# A nanobody against a Micrococcales single-stranded DNA-binding protein

The chemical problem at this site was to cover a mixed surface. The strands of the target, a single-stranded DNA-binding protein from Micrococcales, displayed tyrosines and valines close to arginines and acidic residues. A binder had to bury nonpolar groups while accommodating the charges beside them.

Target sequence: MSIPTQTCVSGFIVSMGALEQTAKGVHYVRARVGAVAPAGGQIDPGQPVSKVYFDLYVYGDAAERVSRRFRKGDVFLASGRVGHVPATGTVFVAERIGHDAKRTTYRVVRTHQRRQRALHRREVDEQATPSAPGSATASIPAHAGAI

Starting nanobody: QVQLQESGGGLVAAGGSLRLSCAASGNISSNDVMGWYRQAPGKERELVASILDPDRTKYADSVKGRFTISRDNAKNTVYLAMASLKPEDTAVYYCAAISYEYDFDTGDFYVPKDYWGQGTQVTVSS

A model of the two together, with the target as the first chain:
Amino acid sequence: MSIPTQTCVSGFIVSMGALEQTAKGVHYVRARVGAVAPAGGQIDPGQPVSKVYFDLYVYGDAAERVSRRFRKGDVFLASGRVGHVPATGTVFVAERIGHDAKRTTYRVVRTHQRRQRALHRREVDEQATPSAPGSATASIPAHAGAI
Amino acid sequence: QVQLQESGGGLVAAGGSLRLSCAASGNISSNDVMGWYRQAPGKERELVASILDPDRTKYADSVKGRFTISRDNAKNTVYLAMASLKPEDTAVYYCAAISYEYDFDTGDFYVPKDYWGQGTQVTVSS
């Protein structure tokens, strides 16, 4: 079995366009982005680092989230397809996009982890205090907690 | 419904200047490519200049260095500044707004809708 691979680009956001709709009502966003060339190559001493600028498109339900979550200066990775717009040239149509975790500080909010911490806090409060439980769900299953 | 209205055409002597304006009514997206096309008698319509934003412009080779396209999104207006006009620039000039959308089945961009003005005559006399 071969490992499935995808065309990927990486770079930084120059500007985020407004959330818009296609003629059929599909949401999309267009961003201006930049990438350092040569990608992944060794940079010779004394040579100026060049940047390639192009448009990146996100279509569909994710477009609204992308328009809110990406800002100028953010470093991103995207997989998708290279395309051409006759009036503007080569573009990238992203099927997936995310912040580059190697170069971006962020936290992932996980519903299970949030629920587990809330439940463990209630258990600790019930055992440590003589007062009534602070939650209507005192019978919630046991939790692991960071309290 | 988008409507495009050109103005600023007319008769001018060779070497002269004109400024065409195209006002859009209705909802024009900042992602739409606006532009000017021209058609001389007996010739096919050709692109003169197009603009998405100030750093994404395209010009026909025959007008580079003489014509400048610009866009004011707040006024929904695109302009064509024409300098050093030549008799061969004589044509009807049309304003256009063109939406490009991606087709996931073909992997190509296509034009689901475009809008055209009625045209304005530019005549450059010798």

Residues are numbered sequentially along each chain, without an antibody numbering scheme. All structures and binding effects described here were computed, and none was measured. Each mutant carried one replacement and was compared with the incumbent, the best design up to that point.

## CDR3 at the strand surface

Following Y102L, predicted affinity for the target decreased relative to the starting design. The binder's tyrosine had packed against target Y59, R81 and V93 and hydrogen-bonded to R81. Leucine kept the backbone hydrogen bond to Y59 and the packing on Y59 and V93, but lost R81, while binder F104 lost touch with V93. A broad ring probably covered this patch better, and tyrosine stayed.

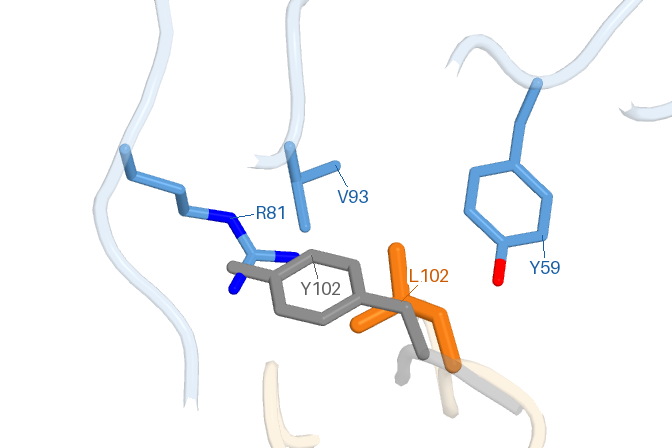
Y102L beside target Y59, R81 and V93, with the old side chain gray, the new one orange and target residues blue. These views use one predicted model apiece and draw its polar contacts as dashes; a bond that most other predictions lack is treated as absent in the text.

The Y102W mutant was predicted to bind more tightly and became the incumbent. Tryptophan also lacked the hydrogen bond to target R81, but kept the other contacts and reached G83, suggesting that ring area mattered more than the hydroxyl. Elsewhere, binder S50 gained a hydrogen bond to the backbone of target A87, binder F109 gained contact with G83, and binder Y100 lost its packing on A87.

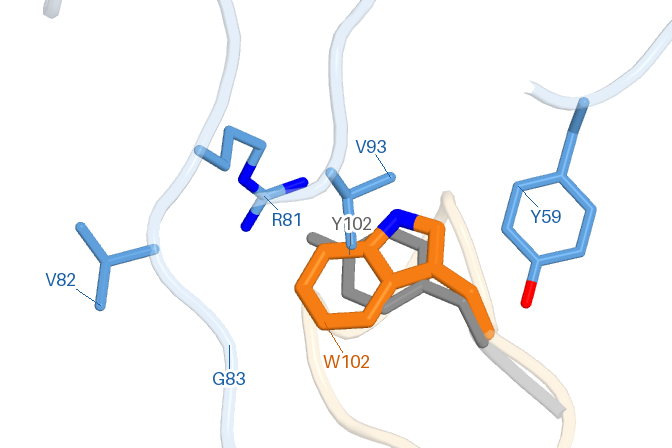
Y102W with target Y59, R81, V82, G83 and V93.

## CDR2 and the base of CDR3

With D53S, the predicted hold on the target loosened sharply, and the mutant could not be placed with confidence. Binder D53 had only grazed target R30. Its negative charge may nevertheless have complemented that arginine, which neutral serine could not do. Aspartate was retained.

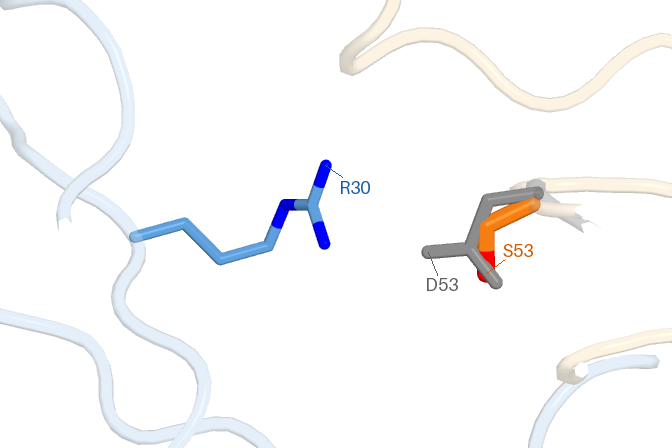
D53S laid onto the incumbent's pose, near target R30.

Computed affinity after D114K was roughly maintained. Neither side chain made steady contact with the target, which probably explains why a charge reversal mattered so little, although the hydrogen bond from binder S50 to target A87 disappeared. The replacement was not kept.

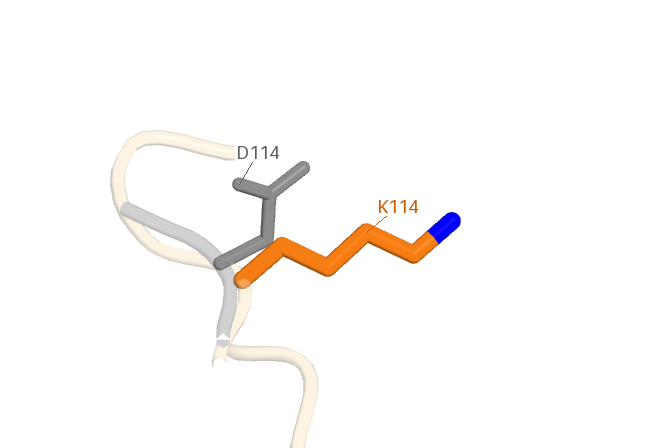
D114K, with no target residue close enough to be drawn.

The R56P mutant was predicted to bind far less tightly than the incumbent and had no reliable pose. Binder R56 had packed on target R32 and D55 and formed a salt bridge with the latter, despite lying near the like charges of R30 and R32. Proline offers no hydrogen-bond donor and restricts the backbone, so it may have distorted CDR2. It was discarded.

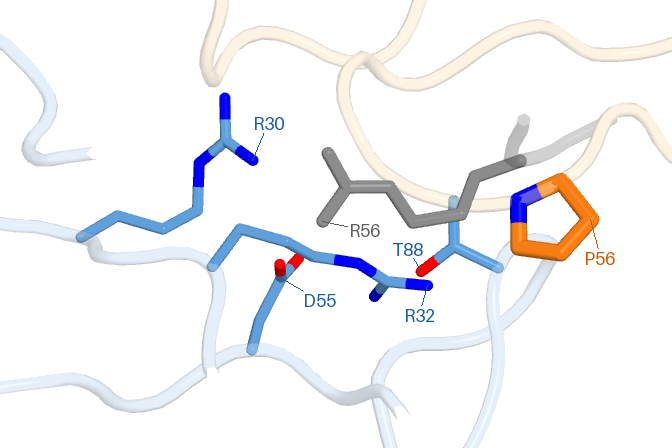
R56P laid onto the incumbent's pose, with target R30, R32, D55 and T88.

With K58N, the modelled hold was essentially unchanged. The binder's lysine had packed against target A87, whereas the shorter asparagine merely brushed it. That contact apparently contributed little, and the incumbent stood.

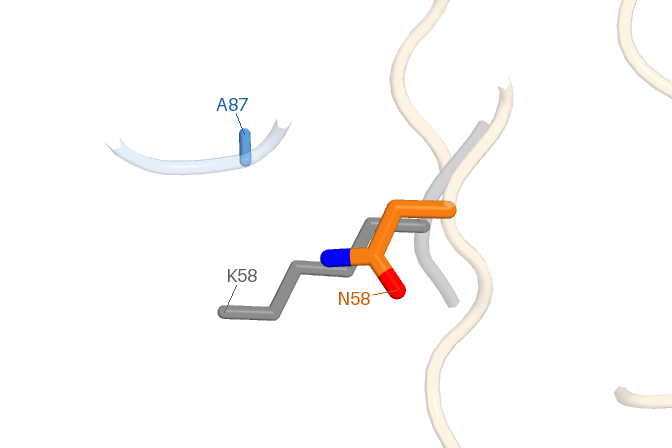
K58N beside target A87.

## The CDR3 and CDR1 contact patches

Predicted affinity fell steeply following F109Y, and the binding mode became uncertain. Binder F109 had nestled among target Y57, G83, H84, V85, V91 and V93. Tyrosine adds only a hydroxyl, but in such a snug, largely nonpolar setting that group may have lacked room or a hydrogen-bond partner. Phenylalanine stayed.

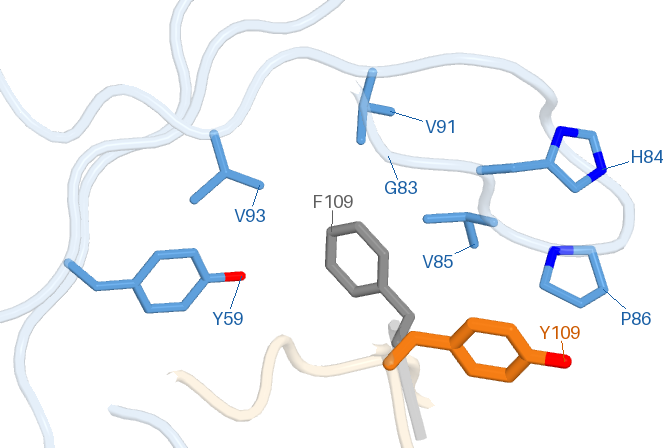
F109Y with target Y59, G83, H84, V85, P86, V91 and V93.

The N31T mutant was expected to bind much less tightly, with no dependable model of its complex. Binder N31 had both packed against and hydrogen-bonded to target Y28 and R30. Threonine is polar too, but its short, branched side chain probably could not match the amide's reach and geometry. It was not adopted.

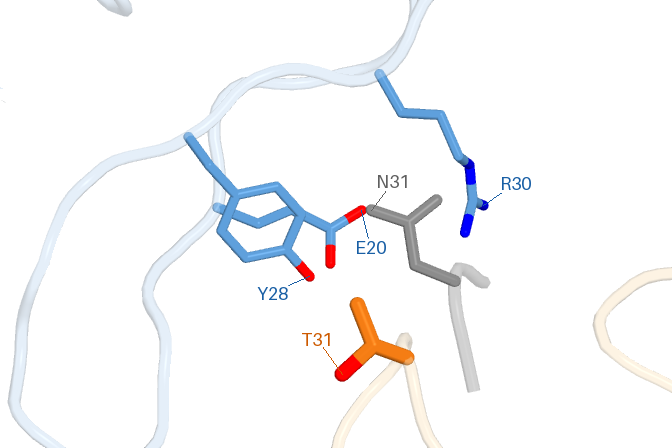
N31T with target E20, Y28 and R30.

With G107I, the computed hold loosened greatly, leaving the pose in doubt. Binder G107 had made only glancing contact with target R81, which did not explain so large a loss. Isoleucine may have crowded the site or prevented a CDR3 turn that needed glycine's flexibility. Glycine remained.

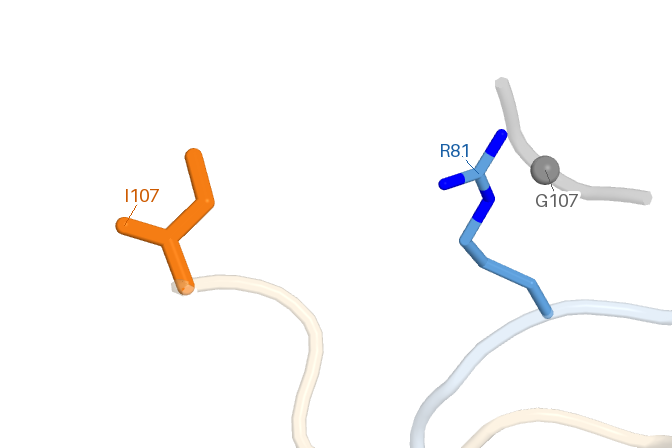
G107I laid onto the incumbent's pose, near target R81.

Following Y100L, predicted affinity dropped far below the incumbent's, and no trustworthy pose emerged. The binder's tyrosine had lain against target V85 and P86. Aromatic faces pack well on proline rings, and leucine, though hydrophobic, presumably could not supply that flat surface. The replacement was dropped.

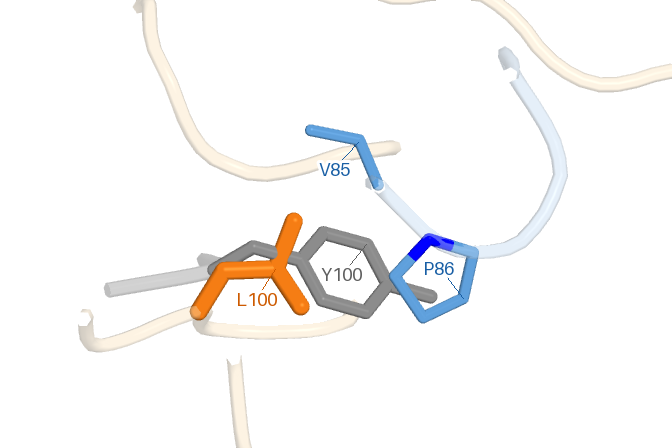
Y100L with target V85 and P86.

## CDR2 beside the target's arginines

The D53G mutant was predicted to bind far less tightly and could not be confidently positioned. Like serine, glycine removed the binder's carboxylate near target R30. Both losses suggested an electrostatic or loop-shaping role larger than the faint contact implied, so D53 stayed.

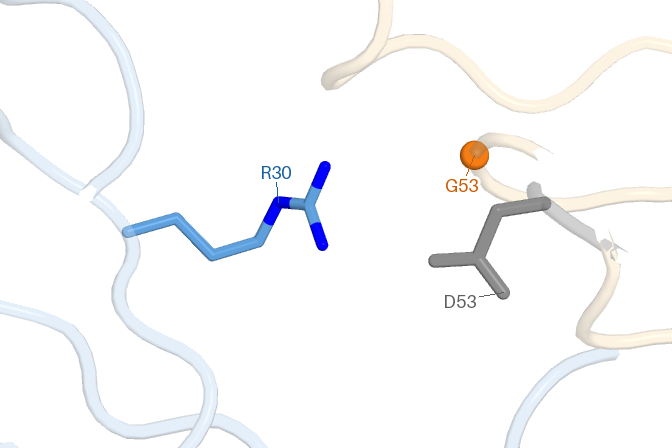
D53G laid onto the incumbent's pose, near target R30.

With R56K, the predicted hold also loosened drastically, again without a credible pose. Lysine preserved the positive charge, but its single ammonium group may not have reproduced arginine's pairing with target D55, while still facing repulsion from R30 and R32. Charge alone evidently did not suffice, and arginine remained.

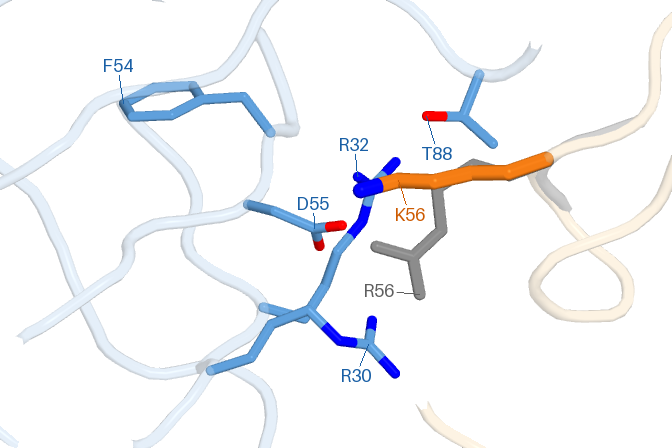
R56K laid onto the incumbent's pose, with target R30, R32, F54, D55 and T88.

## CDR3 and CDR2 around the site

Computed affinity increased following P112A, and this mutant, still carrying W102, became the incumbent. Binder P112 had packed on target A23. Alanine made no steady contact, and binder E101 also lost its packing on A23. The contacts therefore did not explain the gain, although removing proline's constraint may have let CDR3 settle more comfortably.

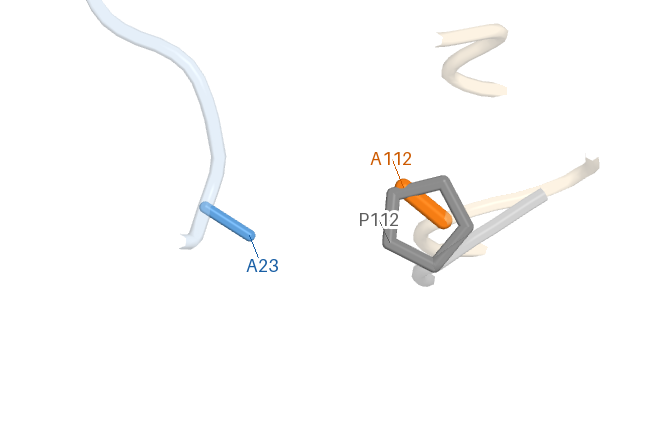
P112A near target A23.

The F109P mutant was predicted to bind much less tightly than the new incumbent, and its placement was unreliable. Proline removed the binder's aromatic ring from the patch around target Y57, V85, V91 and V93, and may also have bent the loop. Together with F109Y, this suggested a close fit to phenylalanine, which was kept.

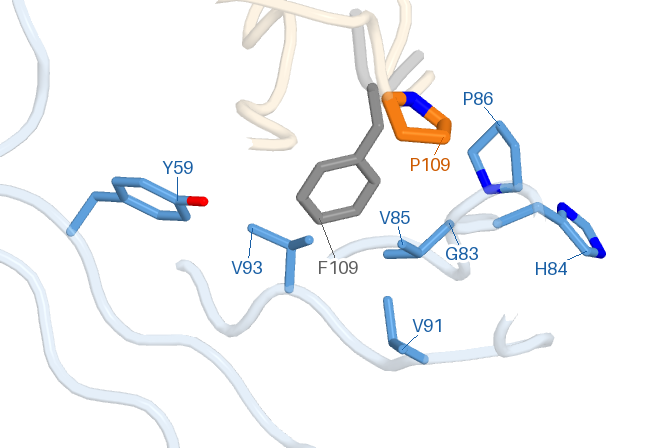
F109P laid onto the incumbent's pose, with target Y59, G83, H84, V85, P86, V91 and V93.

With R56N, the predicted hold tightened, and the replacement was carried forward. Asparagine traded the salt bridge with target D55 for a hydrogen bond, and packed on T88 instead of R32. The binder's own D55 now packed on target R32, while binder N31 lost its packing on R30. A neutral amide plausibly satisfied the target's aspartate without repelling its arginines, a combination that neither lysine nor proline offered.

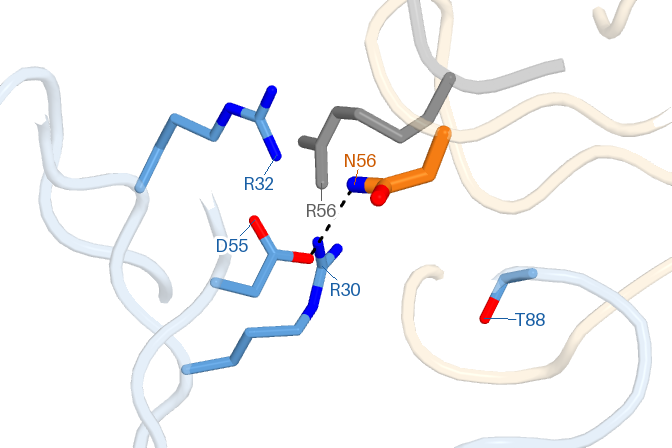
R56N with target R30, R32, D55 and T88.

## The assembled interface

The best design combined Y102W, P112A and R56N. It was predicted to bind far better than the starting nanobody, with a confidently modelled interface.

Final nanobody: QVQLQESGGGLVAAGGSLRLSCAASGNISSNDVMGWYRQAPGKERELVASILDPDNTKYADSVKGRFTISRDNAKNTVYLAMASLKPEDTAVYYCAAISYEWDFDTGDFYVAKDYWGQGTQVTVSS

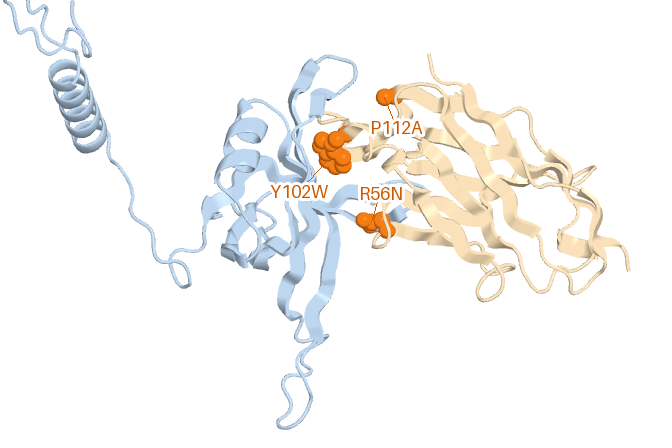
The whole final complex, with the target pale blue, the binder pale orange and side chains that differ from the start as orange spheres.

The predictions favored aromatic coverage from CDR3: tryptophan at binder position 102 over target Y59, R81, G83 and V93, phenylalanine at 109 against Y57 and the valines, and tyrosine at 100 on V85 and P86. They also favored glycine at 107 and alanine over proline at 112.

On the polar side, they favored binder N31 hydrogen-bonding to target E20, Y28 and R30, binder D53, which formed a salt bridge with R30 in the final model, and asparagine at 56 facing target D55. Binder positions 58 and 114 tolerated the replacements tried.

The changes to avoid, by these predictions, were leucine at binder 100 or 102, tyrosine or proline at 109, isoleucine at 107, threonine at 31, loss of the carboxylate at 53, and lysine or proline at 56.